# Editing a helical minibinder against an Ignavibacteria acyl-CoA thioesterase

The target was an acyl-CoA thioesterase from Ignavibacteria, possibly a single domain of the full protein. The site lay on the last helix of the chain shown, together with the flanking loops and a neighbouring strand. Nothing was measured at the bench: all structures and binding outcomes here were computed.

Target sequence: MYKSKRKINFYDCDPAGILFYAKIYELCHSAYEEMIQSFDLKEDYWSNEDYIVPIIHSEATYHKPFVYNSFAVIELAVESISSSAFKLAYACKNENGNLCVEVKTTHVFVDKKTWKKKQIKDDVRAGLFHHINK

Starting binder, 82 residues: NKKVNEEIKERSYEIGDEIQELIREAERAGQDKAIIDALFSALESFYVAMRKAKDEKSLRALEEVAKALLEIAKALLEEMRQ

Computed backbone of the complex, before any changes:
Amino acid sequence: MYKSKRKINFYDCDPAGILFYAKIYELCHSAYEEMIQSFDLKEDYWSNEDYIVPIIHSEATYHKPFVYNSFAVIELAVESISSSAFKLAYACKNENGNLCVEVKTTHVFVDKKTWKKKQIKDDVRAGLFHHINK
Amino acid sequence: NKKVNEEIKERSYEIGDEIQELIREAERAGQDKAIIDALFSALESFYVAMRKAKDEKSLRALEEVAKALLEIAKALLEEMRQ
């Protein structure tokens, strides 16, 4: 599991001071970027000549609001890994440890030249599995 | 030989995916958490070794490890269904 802490800023919120529903994806993606950075890959995962990793599915379930000027604790785990795809699960908690939002995303490795699915690189696969949801 | 190495890797990763699915099935069936954690740890060690293996001999040895771990996962799941 990878753990990240994110501030809920004024500009992330609606007029009632509650996190705008779509902003949860940006907060989760920041945690995903941090987790990937922790793999210490030789290539730039986000910008290289070999592959891209698009998100092909996302979903969010909202239990409790986040308010501006508070913190979200994002617990990121890898739900599953296959040949060319992996699924992430985010448990987004407030500072009291209450589950506020659950997010799930599906990611696919795609060859940048052919636009066909390709096998997850060895070093990425090992890093992802380190965070497998047990 | 490069093609052979990639074929061995592909087969071994497919076995790893099947092991992962069997571990999840055993978990849902109520298997002891210590056993589930041991299986996940073994699979993680396998993926770490796969990342480092460069020659055919090492890759073939790791494929045999994957096959053995798969049979263990199958046996543990089958025991629970009885």

The target's helix presented Asp122, Asp123, Arg125, Ala126, Phe129 and His130, followed by a tail of Ile132, Asn133 and Lys134. Its strand contributed Glu79 and Ile81. Each mutant of the three-helix binder was made from, and compared with, the best design so far, called the baseline.

## Q20V

Against the target, the Q20V mutant was predicted to perform far worse than the baseline. Gln20, on binder helix 1, had rested against the target's Ser80 and Ile81 and hydrogen-bonded to the Ile81 backbone. With valine there, the binder could not be placed reliably. Valine has no amide to offer a strand backbone and is also a poorer helix former, so either change may have mattered. Gln20 stayed.

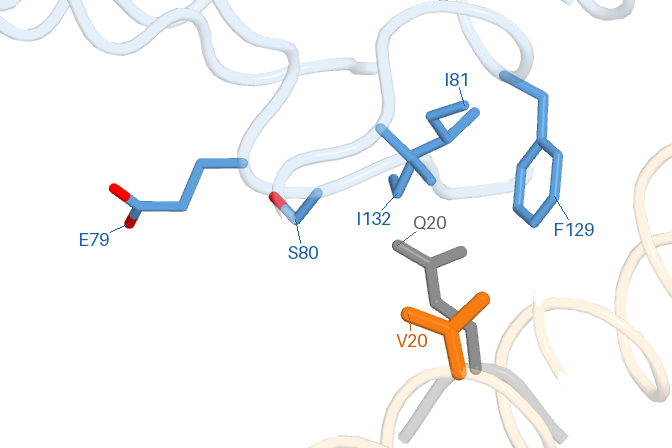
Q20V, with the old side chain in gray, the new one in orange, and target residues Glu79, Ser80, Ile81, Phe129 and Ile132 in blue. Each close-up shows one of several predicted models, with close polar atoms joined by dashes; a bond that most other predictions lack is treated as absent in the text.

## L43K

L43K was expected to leave the binder much less able to bind, and was dropped. Leu43, on binder helix 2, had sat against the ring of the target's Phe129, whereas the mutant had no convincing bound arrangement. The likely problem was the cost of bringing a charged amine out of water and into a nonpolar contact.

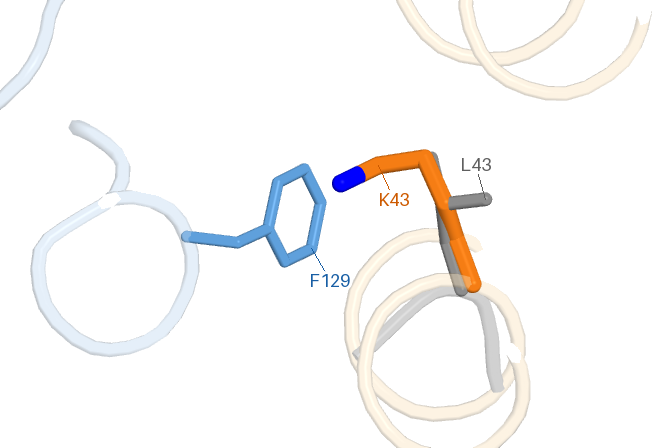
L43K laid onto the earlier design's pose, beside target Phe129.

## E14D

E14D was likely about neutral for binding, so the baseline stood. Neither glutamate nor aspartate at this helix 1 position kept up a contact with the target. Shortening the side chain while preserving its charge apparently changed little that the interface depended on.

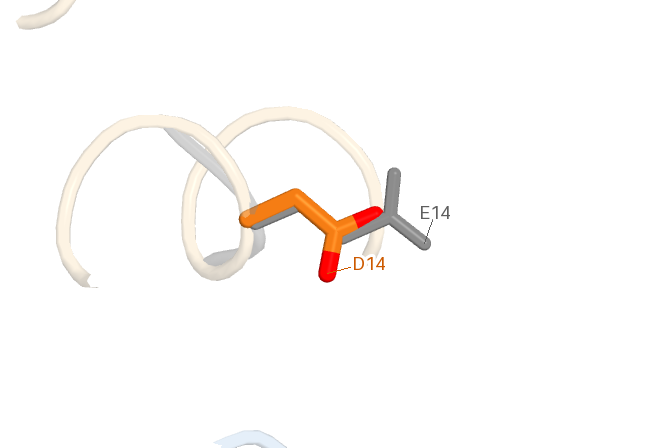
E14D, with no target residue near enough to be drawn.

## R24M

With R24M, the binder was predicted to hold the target far more loosely. Arg24, on binder helix 1, had hydrogen-bonded to the backbones of target Glu79 and Asn133, linking the strand and the tail. The mutant gave no trustworthy complex and was discarded. Methionine keeps much of arginine's length, but its side chain cannot donate hydrogen bonds, which suggested that the polar tip was the useful part.

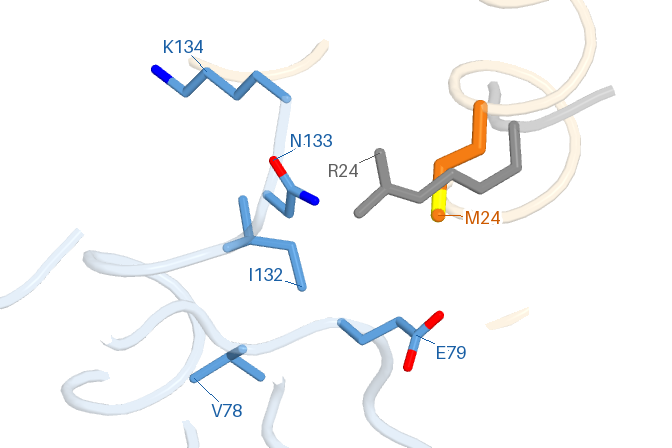
R24M among target residues Val78, Glu79, Ile132, Asn133 and Lys134.

## Y47L

Introduced into the baseline, Y47L produced a large loss in computed binding. Tyr47, on binder helix 2, had lain against the target's Arg125 and Phe129, and with leucine the docking became uncertain. A flat aromatic ring can pair well with both arginine and phenylalanine, and a shorter, branched side chain probably could not cover the same surface. Tyrosine was retained.

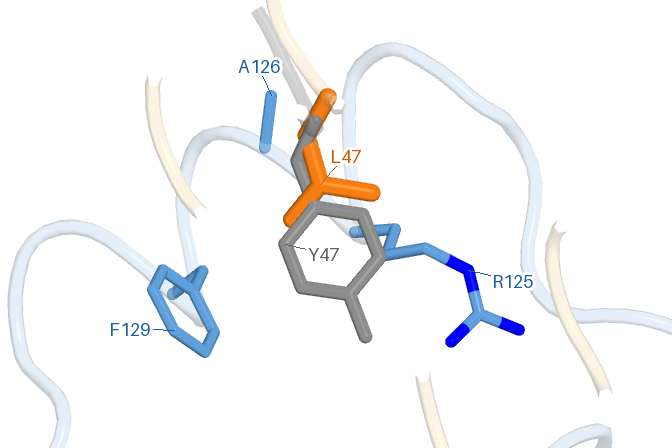
Y47L with target residues Arg125, Ala126 and Phe129.

## K9E

For the K9E mutant, predicted binding deteriorated sharply, and the edit was rejected. Lys9, on binder helix 1, had formed a salt bridge with the target's Asp122. After the charge reversal, no dependable binding mode emerged. The simplest reading was that an attraction had become a repulsion at the acidic end of the target helix.

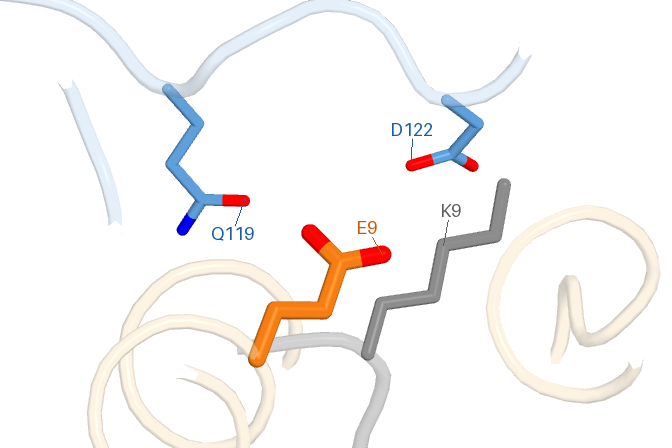
K9E near target Gln119 and Asp122.

## Y47M

The Y47M mutant was modelled as performing far worse against the target than the baseline. In place of the tyrosine's contacts with target Arg125 and Phe129, there was no well-defined interface to inspect. Methionine is longer and more adaptable than leucine, so this result strengthened the inference that hydrophobicity alone was not enough here. The baseline was unchanged.

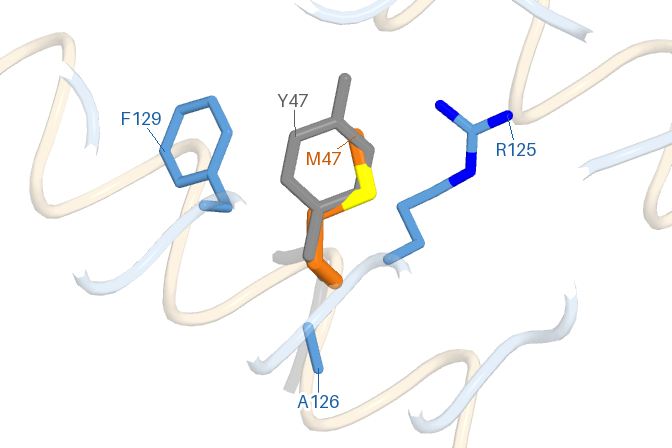
Y47M beside the target's Arg125, Ala126 and Phe129.

## Y47D

Y47D was predicted to leave the binder far less able to bind, and was set aside. The ring that had met target Arg125 and Phe129 was gone, and the binder's position was unresolved. Aspartate might in principle pair with that arginine. However, it is short, offers little to a phenyl ring and may have been repelled by the target's nearby Asp122.

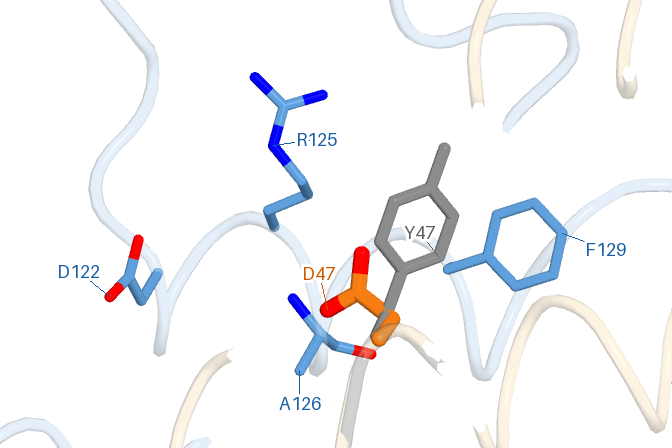
Y47D superimposed on the earlier design's pose, with target Asp122, Arg125, Ala126 and Phe129.

## R51A

R51A was, by prediction, strongly beneficial for binding, and this mutant became the baseline. Arg51, on binder helix 2, had leaned on target Asp122, Asp123 and Ala126 without forming a salt bridge to either acid. Ala51 kept the Asp122 contact, while the binder's Tyr47 now reached Ala126.

Removing the bulky arginine plausibly let the helices settle together more comfortably. A positive charge beside acidic residues looks attractive on paper, but here a small side chain seemed to be worth more.

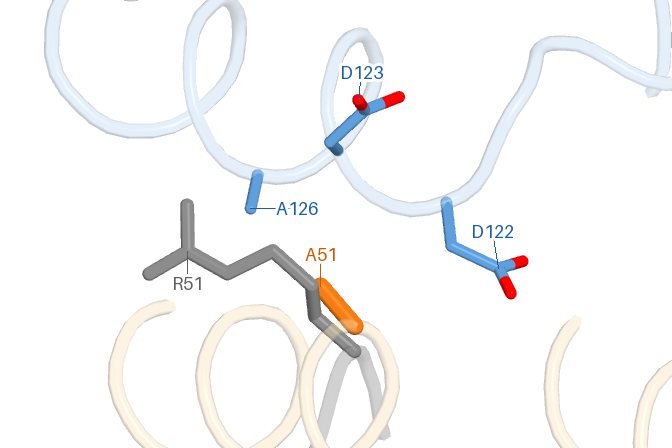
R51A facing target residues Asp122, Asp123 and Ala126.

## E27K

With E27K, the binder was predicted to grip the target more tightly, and the edit was carried forward alongside R51A. Glu27, on binder helix 1, had only grazed the target's Lys134. Lys27 lay along that residue and hydrogen-bonded to its backbone. Lysine can donate a hydrogen bond to a backbone oxygen where a carboxylate cannot, which may explain why it was favored even beside another lysine.

Other contacts shifted too. Binder Ala51 picked up target Asp123, while binder Tyr13 stopped packing against Asp122 but kept its hydrogen bond. Binder Asp17 lost its contact with target Ser82 and its salt bridge to Arg125, so the net gain involved a trade.

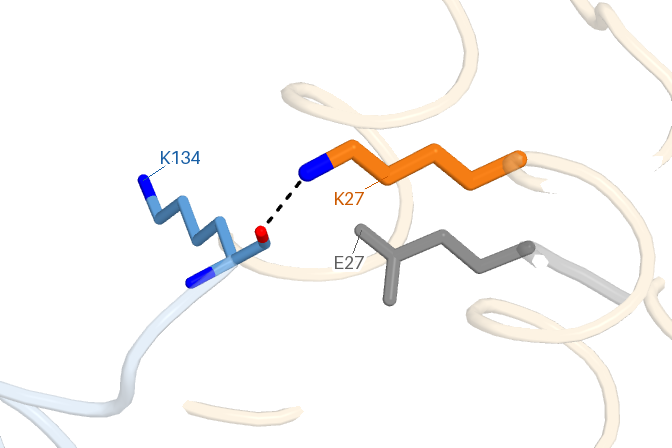
E27K next to target Lys134.

## E64A

Introduced into the new baseline, E64A produced essentially no net change in computed binding and was not kept. Position 64, on binder helix 3, made no lasting contact with the target as either residue, so its charge appeared to matter little for recognition.

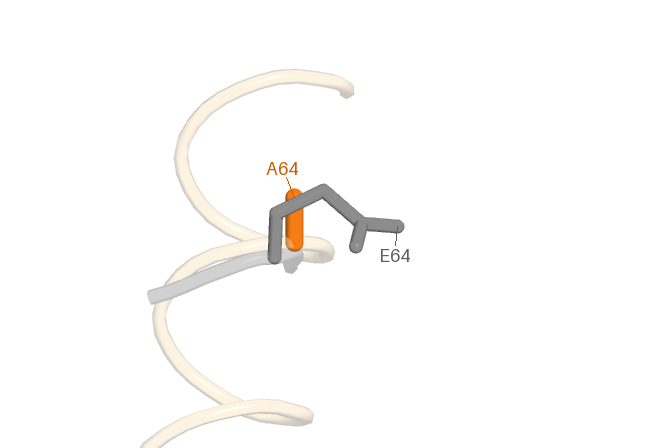
E64A, with no target residue within drawing range.

## S45A

For S45A, predicted binding persisted about unchanged, and the baseline kept its serine. Although position 45 sat on binder helix 2 between interface residues, neither side chain steadily engaged the target. Successive helical residues point about 100 degrees apart, so sequence neighbours can have very different roles.

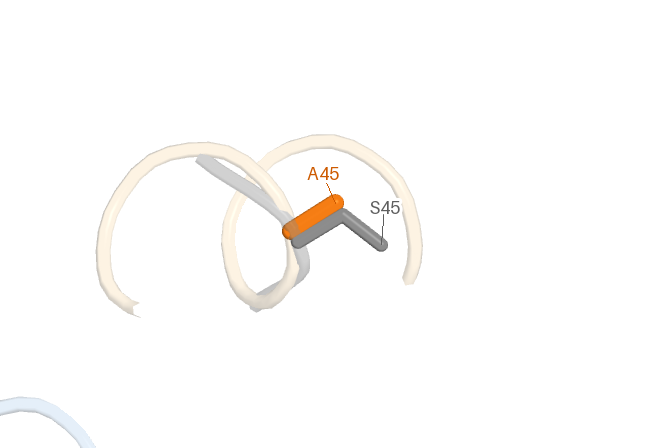
S45A, with no target residue close enough to appear.

## I72T

The I72T mutant performed roughly on par with the baseline in the predictions and was not adopted. This binder helix 3 position had no persistent target contact before or after. Elsewhere, binder Tyr13 regained its packing against target Asp122, with no evident benefit.

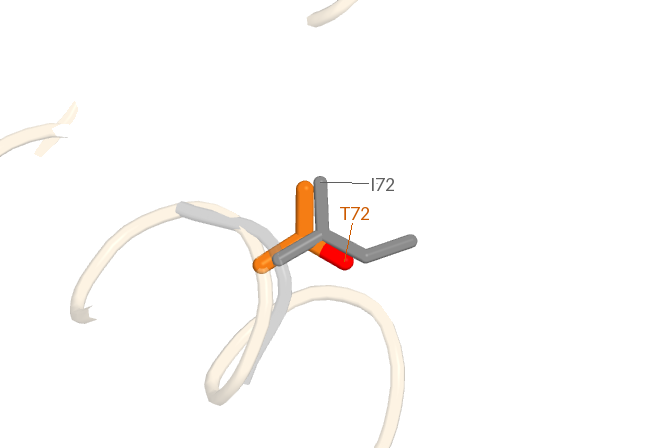
I72T, too far from the target for any of its residues to be drawn.

## R24H

R24H was expected to leave the binder less able to bind, so arginine stayed. In this baseline, binder Arg24 hydrogen-bonded to the backbone of target Asn133, a residue that histidine only brushed. As with methionine, losing that bond was a likely cause, this time probably for lack of reach.

Binder Tyr13 regained packing with target Asp122, binder Asp17 recovered its salt bridge to Arg125, and binder Gln20 met Phe129. These gains did not make up the difference, and binder Ala51 also lost touch with target Asp123.

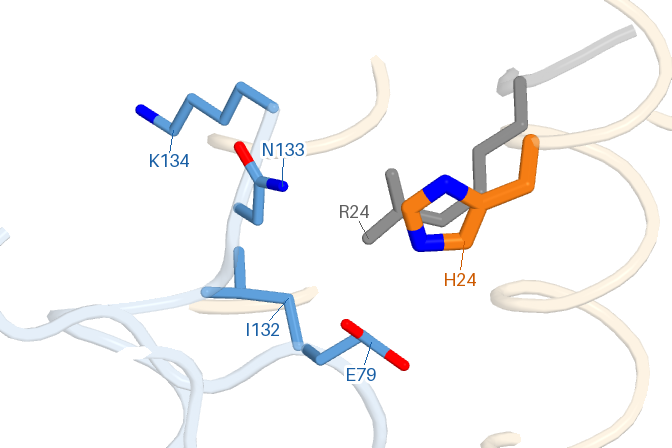
R24H with target residues Glu79, Ile132, Asn133 and Lys134.

## Y47R

Y47R was computed to be highly detrimental to binding and was dropped. Binder Tyr47 by now covered target Arg125, Ala126 and Phe129, whereas the arginine mutant could not be docked with confidence. Repulsion from Arg125 may have contributed. The explanation that also fitted leucine, methionine and aspartate, though, was loss of the tyrosine ring's shape.

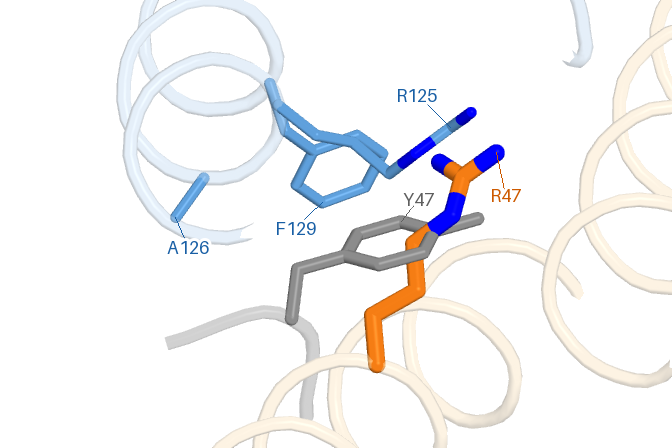
Y47R alongside target Arg125, Ala126 and Phe129.

## L43F

With L43F, modelled binding was far looser, and leucine was retained. Phe43 still touched the target's Phe129, as Leu43 had, and the only contact lost was between binder Ala51 and target Asp123. The contacts did not explain so large a drop. Taken with L43K, it hinted that this position needed leucine's size and shape as well as its nonpolar character.

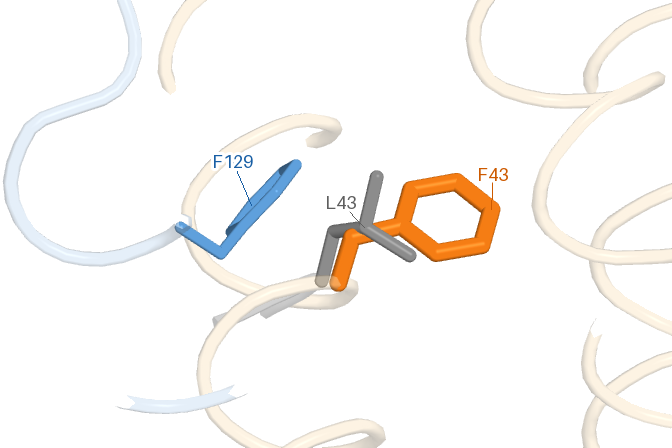
L43F beside the target's Phe129.

## The final design and what the target wanted

The best design carried R51A and E27K. It was predicted to bind far better than the starting binder, with a confidently modelled interface.

Final sequence: NKKVNEEIKERSYEIGDEIQELIREAKRAGQDKAIIDALFSALESFYVAMAKAKDEKSLRALEEVAKALLEIAKALLEEMRQ

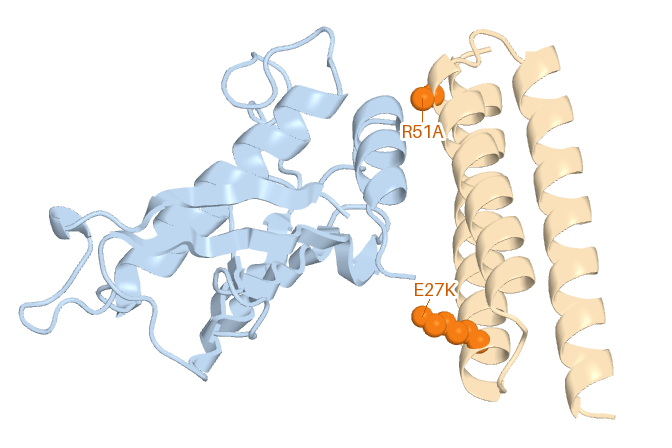
The whole final complex, with the target in pale blue, the binder in pale orange, and the side chains changed by E27K and R51A as orange spheres.

The predictions favored a closely fitted nonpolar centre around target Phe129, built from the binder's Leu43, Tyr47 and Phe40. Phe40 also reached target Ile132 and Lys134. Binder Glu44 and Tyr13 added hydrogen bonds to target His130 and Asp122 respectively, although these positions, like Phe40, were never edited.

Around that centre, the predictions favored a positive Lys9 opposite target Asp122, a small Ala51 against the target helix, and long hydrogen-bond donors, Arg24 and Lys27, reaching the backbone of the target's tail. They also preferred glutamine to valine at binder position 20, although its early strand contacts were not among those of the final interface.

The edits to avoid, by these predictions, were reversing the charge at binder position 9, putting methionine or histidine at 24, placing a charge or a bulky ring at 43, and replacing Tyr47 with a nonaromatic residue. The edits away from the interface, at 14, 45, 64 and 72, made little predicted difference.